Swapping side chains in a nanobody against a carrier domain-containing protein

The target is a carrier domain-containing protein from a Candidatus Rokubacteria bacterium, or possibly one domain of it: MGDEPTLEGVQAIITRIADRSPAGAGPDTPLTEDGFALDSLCLLRVILACEETFQVLFDPDTDFTDQTLKTVRTLFDLIESKRRG

The starting binder is a 122-residue nanobody: QVQLQESGGGSVQAGGSLTLSCAASGYTFSQAIMGWFRQAPGKENEGVAAIFQNGGLTTYADSVKGRFTISRDNAKDTVYLRMNSLKPEDTAIYYCASAEFRGGREYEYGYWGQGTQVTVSS

Modelled complex:
């Protein structure tokens, strides 16, 4: 049983780990360049924080792609898919 | 023990290309996030590119995006950095590094190569 995932909750995790938020940040804000500018370690930290907070487990062989980890929304969608699966 | 060995460095004219290789041994390469870093004289170490397991996700520094390509061959335990359109400011020692996913080294690149020199002349 983990916290119910929300777009706001996912964005809050990203903002905390990036230690910044671009102006107008929202669900379509990129996680890397042109957005939160997470480097690879910060991205890993976000992934692991999401696992802990929302009680999901990601498969590093299939779940980490330029589509799933593109924006706040695509990460939220990935989290939702792991909760049902 | 884990070892990372870079190769492929050298001197090249501006606008040229080089490909760096990093051979890994002593651990499960396919479970690692691999990265390239560089340190120019008098500057701090900076991340250049990283590639997640299976190559589905890559990240790049803004200064190299569109010019550099990171890739990996898990069958050969090797990661590559193809560098095109090289500029004098790309001159640096380039390091290969490894971070384990859920490996107990919390959120850091824990294994590093010795580096390979890249020199780009104008």
């Amino acid at each position: 049983m983990g916290d119910e995932p929300t777009l706001e909750g996912v964005q809050a995790i990203i903002t905390r780990i990036a230690d910044r938020s671009p102006a107008g940040a929202g669900p379509d804000t990129p996680l890397t360049e042109d957005g939160f500018a997470l480097d690879s370690l910060c991205l890993l930290r976000v992934i692991l924080a999401c696992e802990e907070t929302f009680q999901v487990l990601f498969d590093p062989d299939t779940d980490f792609t330029d589509q799933t980890l593109k924006t706040v929304r695509t990460l939220f969608d990935l989290i939702e898919s792991k909760r049902r699966g | 023990q884990v070892q990372l060995q870079e190769s492929g460095g050298g001197s090249v004219q501006a606008g040229g290309s080089l490909t760096l290789s990093c051979a890994a041994s002593g651990y499960t390469f396919s479970q690692a996030i691999m990265g390239w870093f560089r340190q120019a004289p008098g500057k701090e170490n900076e991340g250049v590119a990283a590639i997640f397991q299976n190559g589905g996700l890559t990240t790049y520094a803004d200064s190299v995006k569109g010019r550099f390509t990171i890739s990996r061959d898990n069958a050969k335990d090797t990661v590559y950095l193809r560098m095109n359109s090289l500029k004098p400011e790309d001159t640096a020692i380039y390091y290969c590094a490894s971070a384990e996913f859920r490996g107990g080294r919390e959120y850091e690149y824990g294994y590093w190569g010795q580096g390979t020199q890249v020199t780009v002349s104008s």

The target site combines a helical stretch, bearing Ser40, Leu41, Leu43, Leu44, Arg45, Ile47, Leu48 and Glu51, with a loop that includes Phe58, Pro60, Asp61, Phe64, Thr65 and Asp66. The nanobody meets this mix of hydrophobic and polar groups mainly through its CDR2 and CDR3 loops. Numbering runs sequentially along each chain, not by an antibody scheme. All structures and binding effects described here are computed predictions, not measurements.

The mutant with serine in place of the binder's Thr59 shows poorer predicted binding. In CDR2, threonine grazes target Thr32, Ser40 and Leu43, whereas serine, a methyl group smaller, grazes only Ser40. Even this light contact may be useful, and the starting sequence remains the working design.

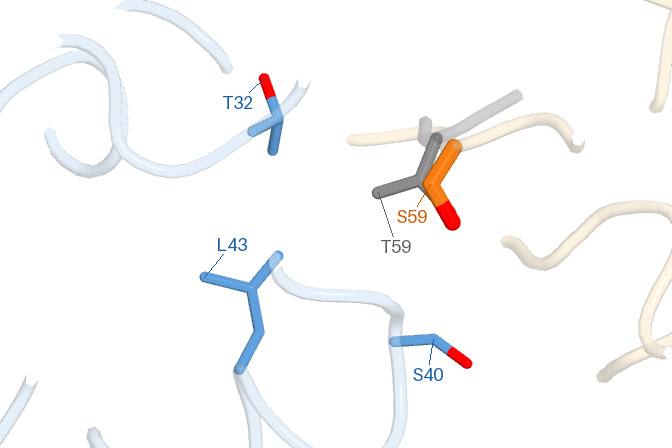
Serine (orange) replaces binder Thr59 (gray) near target Thr32, Ser40 and Leu43 (blue). In every panel, a dashed line is a polar contact in that particular model; the description keeps to bonds found in a majority of the models.

Built with tyrosine in place of Phe101, the next mutant is predicted to be the weaker binder. Either CDR3 ring rests on target Leu44, Ile47, Leu48, Pro60 and Phe64, and tyrosine adds a hydrogen bond to Glu51. However, binder Gln53 leaves target Pro60, and binder Arg102 loses its bond to the target's Phe58 backbone. Accommodating the hydroxyl seems to cost more than it earns.

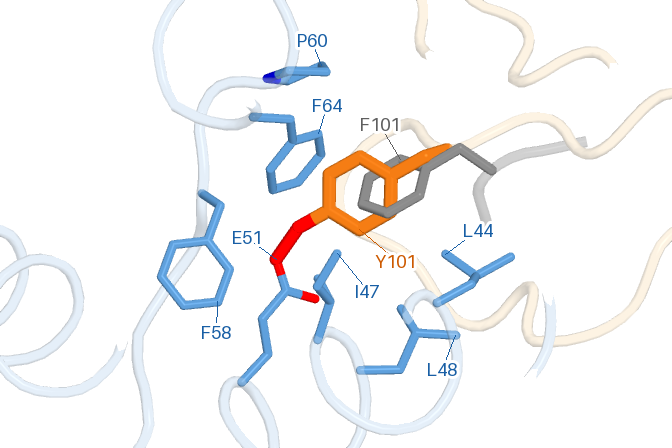
Tyrosine replaces Phe101 among target Leu44, Ile47, Leu48, Glu51 and Phe64.

According to the prediction, glycine in place of Asn54 makes the binder better at holding the target. This CDR2 position gives up a hydrogen bond to the target's Asp61 backbone and now only brushes Pro60 and Asp61. Meanwhile, binder Leu57 gains contact with target Phe64, and binder Glu106 with target Leu48. A smaller residue here may let the loops settle closer. Gly54 enters the working design.

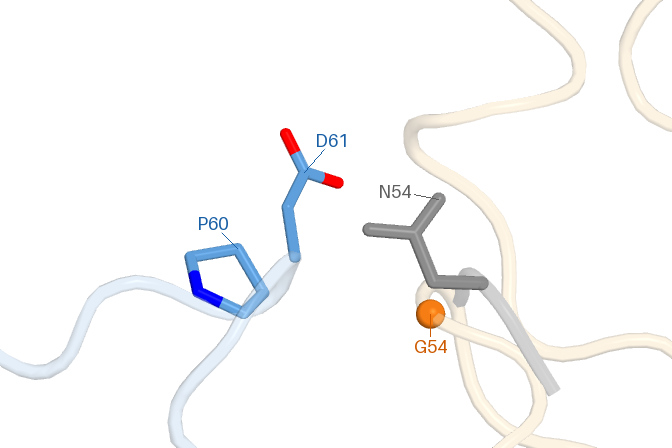
Glycine replaces Asn54 beside target Pro60 and Asp61.

With asparagine in place of both Gly54 and Gly56, modelled binding is much weaker. Asn54 lies against target Asp61 and hydrogen-bonds to the backbone there and at Phe64. Asn56 keeps its position's backbone bond to target Asp66 and adds contact with Thr65. These gains do not explain the decline, and both glycines stay.

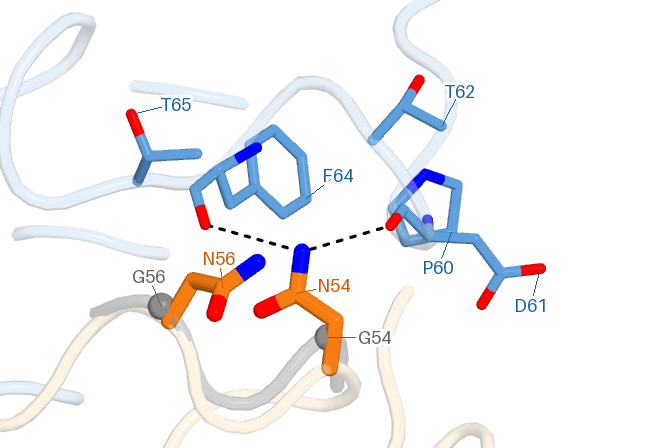
Asparagines replace Gly54 and Gly56 near target Pro60, Asp61, Phe64 and Thr65.

For serine in place of Arg102, the predicted binding outlook is strongly negative. This CDR3 arginine forms a salt bridge with target Glu51, leans on target Leu57 and bonds to the Phe58 backbone. Serine makes no lasting contact, probably because it is too short and uncharged. Binder Phe101 also loses target Pro60, and binder Glu106 loses target Leu48.

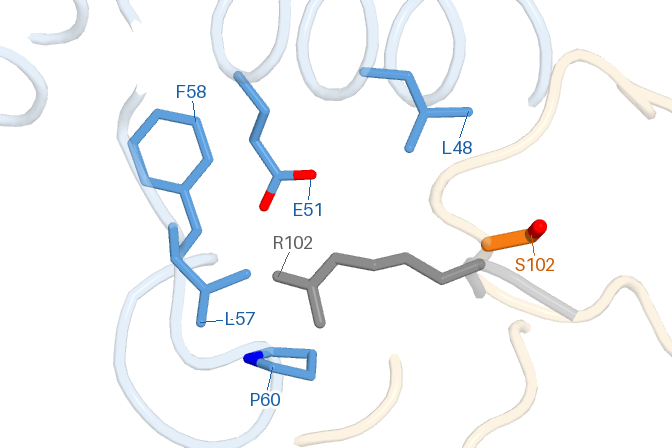
Serine replaces Arg102, shown with target Glu51, Leu57 and Phe58.

The takeaway for tyrosine in place of Arg102 is that computed binding deteriorates. Tyrosine lies against target Leu48, Glu51 and Pro60 and hydrogen-bonds to Glu51, which may be why it costs less than serine. It still supplies neither the salt bridge nor the backbone bond, and arginine stays.

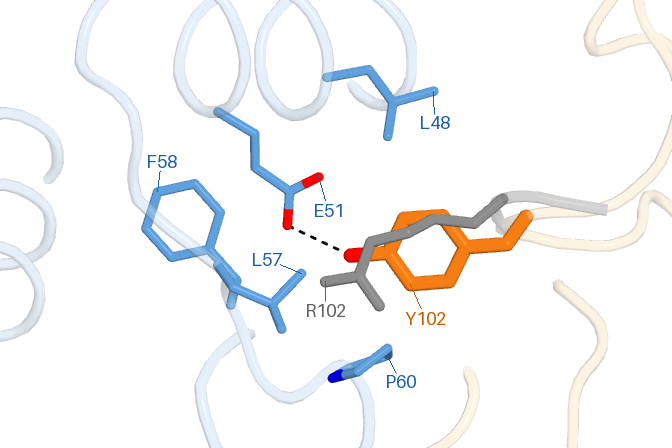
Tyrosine replaces Arg102 beside target Leu48, Glu51 and Pro60.

The mutant with proline in place of Ala99 shows far poorer predicted binding. Alanine, in CDR3, only skims target Leu41, and the mutant cannot be placed reliably on the target. Proline restricts the backbone and removes its amide hydrogen, so it may distort the loop that presents Phe101 and Arg102.

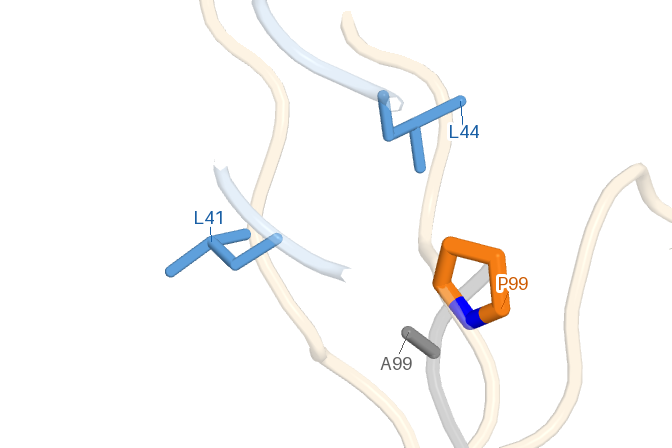
Proline replaces Ala99 near target Leu41 and Leu44.

Built with serine in place of Gly54 and asparagine in place of Gly56, the next mutant is predicted to be the stronger binder. Ser54 settles against target Asp61, while Asn56 meets target Thr65 and retains the Asp66 backbone bond. Binder Phe52 loses contact with target Ser40. Both swaps join the working design. This mutant differs from the double asparagine mutant only at 54, so serine suits that spot better than asparagine, perhaps because it is smaller. The gain over the glycines cannot be assigned to either swap alone.

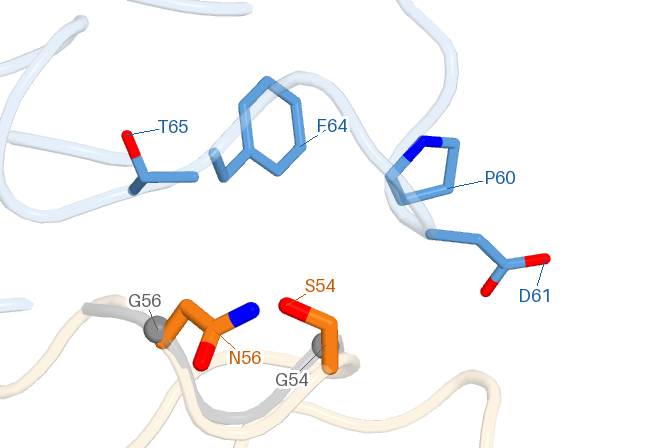
Serine replaces Gly54 and asparagine replaces Gly56 near target Asp61, Phe64 and Thr65.

In the prediction, isoleucine in place of Tyr109 makes the binder much worse at holding the target. This CDR3 tyrosine hydrogen-bonds to target Ser40 and rests on Leu41. No trustworthy arrangement emerges for the mutant, but isoleucine lacks both hydroxyl and ring, and plausibly cannot do the same double duty.

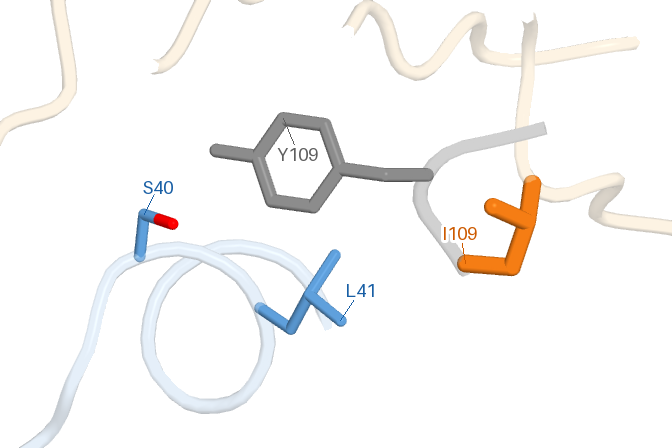
Isoleucine replaces Tyr109 near target Ser40 and Leu41, overlaid on the earlier design's pose.

With glycine in place of Ala50, expected binding is much weaker. Either residue at this CDR2 position only brushes target Ser40, and binder Phe52 actually gains contact with target Ser40, Leu44 and Ile47. The contacts leave the loss unexplained, though alanine may help the nanobody hold its own shape.

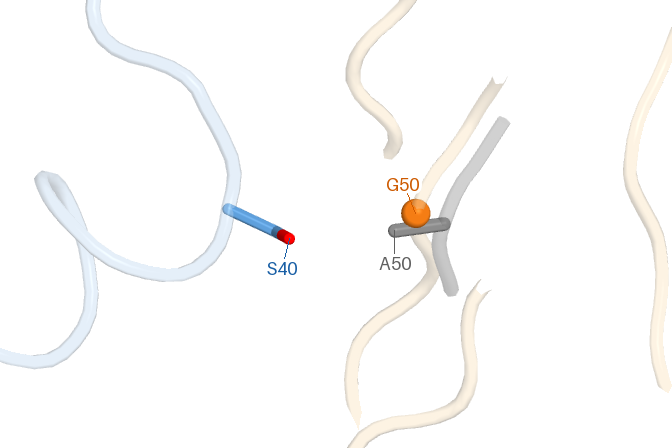
Glycine replaces Ala50 near target Ser40.

For tyrosine in place of the binder's Leu57, the computed binding outlook is strongly negative. This CDR2 leucine nestles against target Leu43, Phe64, Thr65 and Leu69. Tyrosine trades Phe64 for Asp66, and binder Thr58 loses its backbone hydrogen bond to that aspartate. Although binder Phe52 gains target Leu69, the larger tyrosine appears to fit poorly.

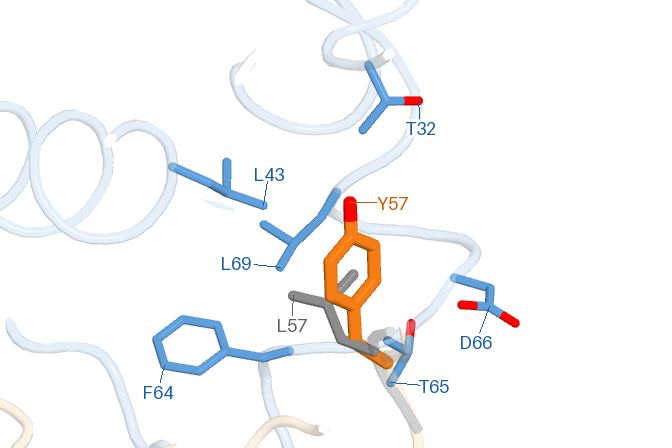
Tyrosine replaces binder Leu57 among target Leu43, Phe64, Thr65, Asp66 and Leu69.

The upshot of methionine in place of Phe52 is that predicted binding deteriorates sharply. The CDR2 phenylalanine sits against target Leu43, while the mutant's placement is too uncertain to read contacts from. Methionine is also hydrophobic, which suggests that the ring's flat, rigid shape matters.

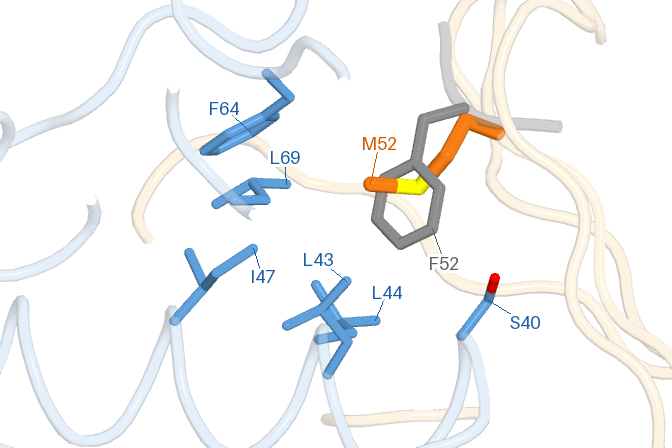
Methionine replaces Phe52 near target Leu43, Leu44, Ile47 and Phe64.

The mutant with tyrosine in place of Gln53 shows much poorer modelled binding. Glutamine, in CDR2, lies against target Pro60, whereas tyrosine merely grazes Asp61. Binder Leu57 loses target Leu43 and binder Thr58 its bond to target Asp66, although binder Tyr107 gains target Leu48. The bulky ring may unsettle the rest of CDR2.

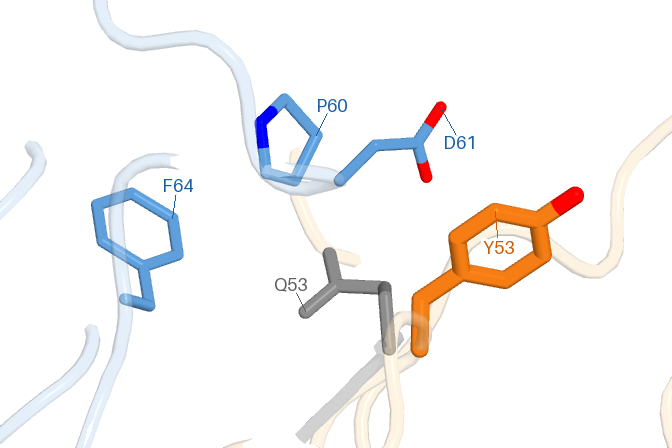
Tyrosine replaces Gln53 near target Pro60, Asp61 and Phe64.

Built with glutamine in place of Phe101 and phenylalanine in place of Glu106, the next mutant is predicted to be by far the weaker binder. The nanobody shifts on the target. Gln101 keeps only Pro60 of its position's target partners and bonds to the Phe58 backbone, while Phe106 covers target Leu48, Pro60 and Phe64. New contacts include a salt bridge from binder Glu108 to target Arg45, but binder Ile33, Ser54 and Asn56 lose their links to target Leu44, Asp61 and Asp66, respectively. Relocating the ring within CDR3 apparently fails to reproduce the fit, though the swaps' separate effects are unknown.

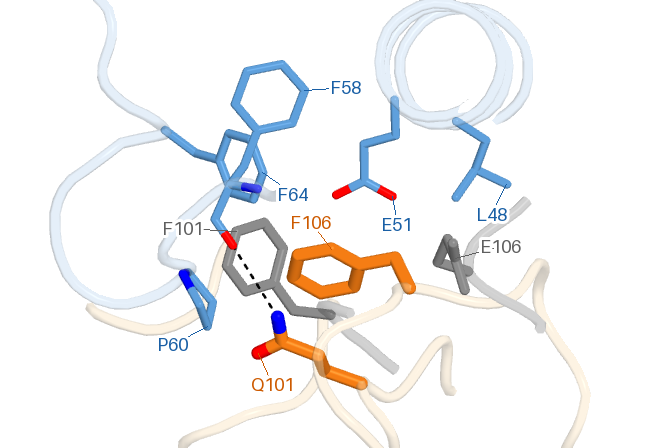
Glutamine replaces Phe101 and phenylalanine replaces Glu106 near target Leu48, Phe58, Pro60 and Phe64, with the old binder overlaid on the new pose.

According to the prediction, lysine in place of Arg102 makes the binder far worse at holding the target. Lysine keeps the positive charge yet finds no stable target partner. Binder Gln53, Ser54 and Leu57 also lose contacts, although Tyr107 gains target Leu44 and Leu48. Together with serine and tyrosine, this suggests a need for arginine's branched tip, which can serve target Glu51 and the Phe58 backbone at once.

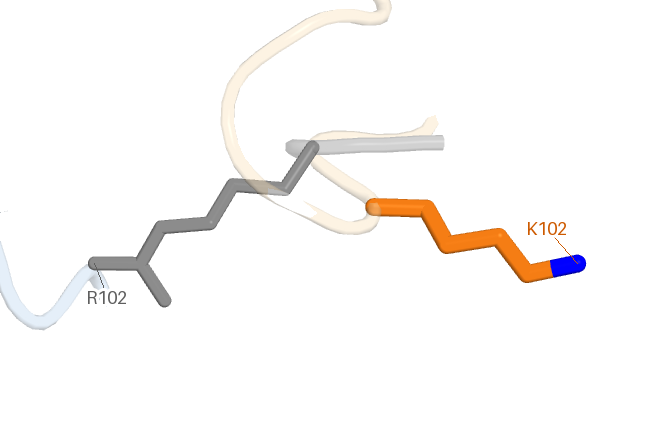
Lysine replaces Arg102, with the old binder overlaid on the new pose and no target residue near enough to draw.

With histidine in place of Phe52 and phenylalanine in place of Tyr107, computed binding is much weaker. In the working design, Phe52 rests on target Leu43 and the CDR3 residue Tyr107 on target Arg45, but the mutant yields no dependable placement. Histidine's smaller, more polar ring may suit the leucine poorly, though the loss of the tyrosine hydroxyl could also contribute.

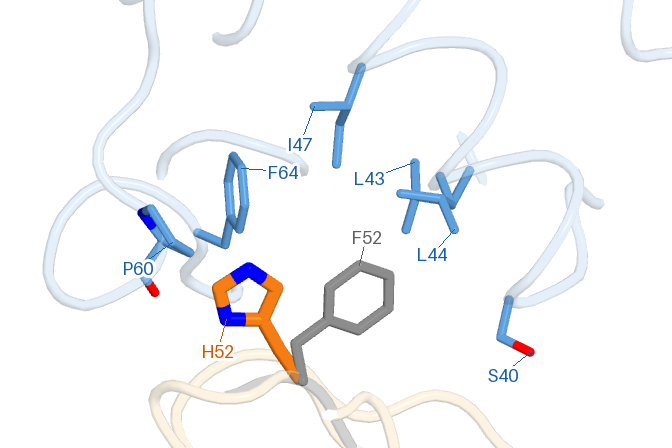
Histidine replaces Phe52 near target Leu43, Leu44, Ile47 and Phe64, overlaid on the earlier design's pose.

For methionine in place of the binder's Leu57 and serine in place of Arg102, the predicted binding outlook is strongly negative. Methionine keeps target Thr65 and Leu69 and adds Asp66, but loses Leu43 and Phe64. Serine again holds nothing steadily, and binder Ser54 and Glu106 lose their packing. Ser102 alone is very costly in an earlier working design, so methionine's share is unclear.

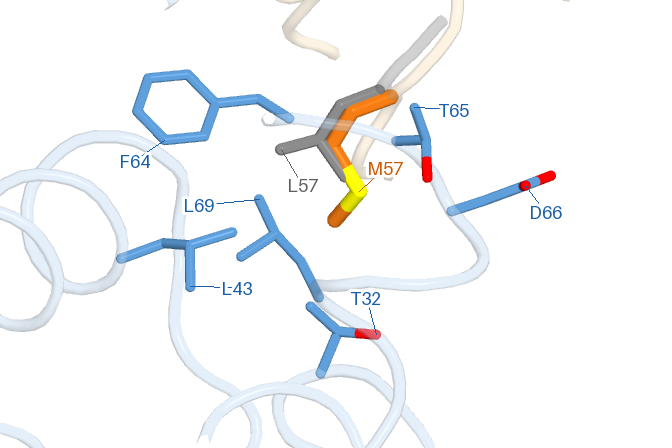
Methionine replaces binder Leu57 among target Leu43, Phe64, Thr65, Asp66 and Leu69.

The takeaway for arginine in place of Tyr109 is that modelled binding falls steeply. The mutant's position on the target is too uncertain to show whether anything replaces tyrosine's contacts with target Ser40 and Leu41. Arginine can donate hydrogen bonds and isoleucine can pack, yet neither substitutes, which suggests that this spot favors a ring carrying a hydroxyl.

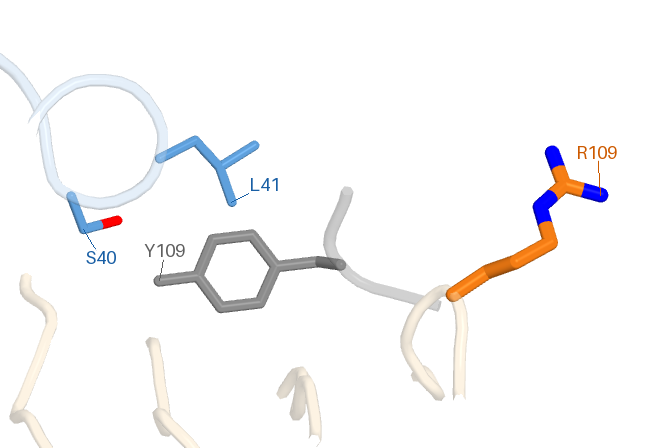
Arginine replaces Tyr109 near target Ser40 and Leu41, overlaid on the earlier design's pose.

The mutant with valine in place of both Phe52 and Phe101 shows far poorer predicted binding. Between them, the two rings cover target Leu43, Leu44, Ile47, Leu48, Pro60 and Phe64, and without them no reliable complex emerges. Valine is hydrophobic but probably too short to cover the same surface. The loss cannot be divided between the two swaps.

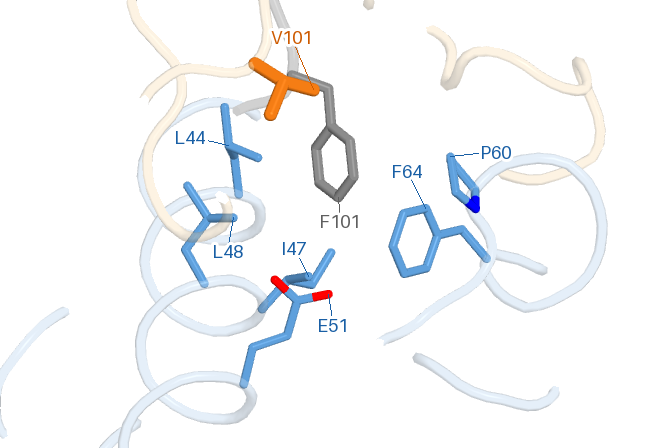
Valine replaces Phe101 near target Leu44, Ile47, Leu48, Pro60 and Phe64, overlaid on the earlier design's pose.

The best design overall carries serine in place of the original Asn54 and asparagine in place of Gly56. It is predicted to bind far better than the starting nanobody, and its interface is modelled with confidence. Its sequence is: QVQLQESGGGSVQAGGSLTLSCAASGYTFSQAIMGWFRQAPGKENEGVAAIFQSGNLTTYADSVKGRFTISRDNAKDTVYLRMNSLKPEDTAIYYCASAEFRGGREYEYGYWGQGTQVTVSS

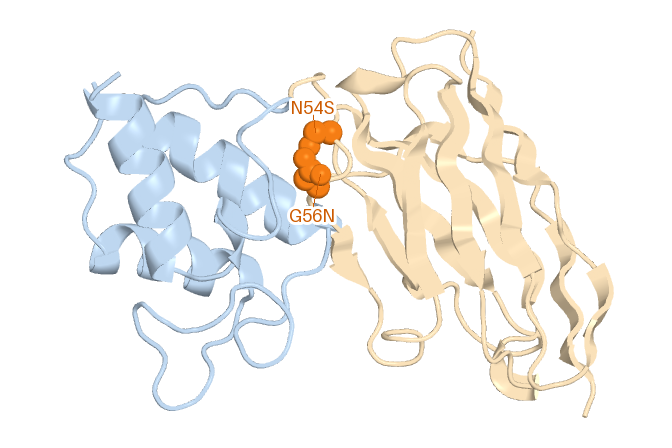
The final complex is shown with the target in pale blue, the binder in pale orange, and the side chains of binder Ser54 and Asn56 as orange spheres.

Against this target, the predictions favor a close-fitting hydrophobic center edged by specific polar contacts. In the center, they favor phenylalanine at binder position 101, spanning target Leu44, Ile47, Leu48, Pro60 and Phe64, another phenylalanine at 52 against target Leu43, and leucine at 57 against target Leu43, Phe64, Thr65 and Leu69. At the edges, they favor arginine at 102 for target Glu51 and the Phe58 backbone, tyrosine at 109 for target Ser40 and Leu41, and glutamine at 53 for target Pro60. The predicted gains lie where CDR2 meets the target loop from Asp61 to Asp66, with a small residue at binder position 54, best of all serine paired with asparagine at 56.

The predictions argue against tyrosine at binder positions 53, 57 or 101, trimming Ala50 or Thr59, and proline at 99. They also warn against treating similar side chains as interchangeable, since lysine does not stand in for Arg102, nor methionine for Phe52. An extra hydrogen bond is not enough to justify a swap, which also has to preserve the fit of its neighbors.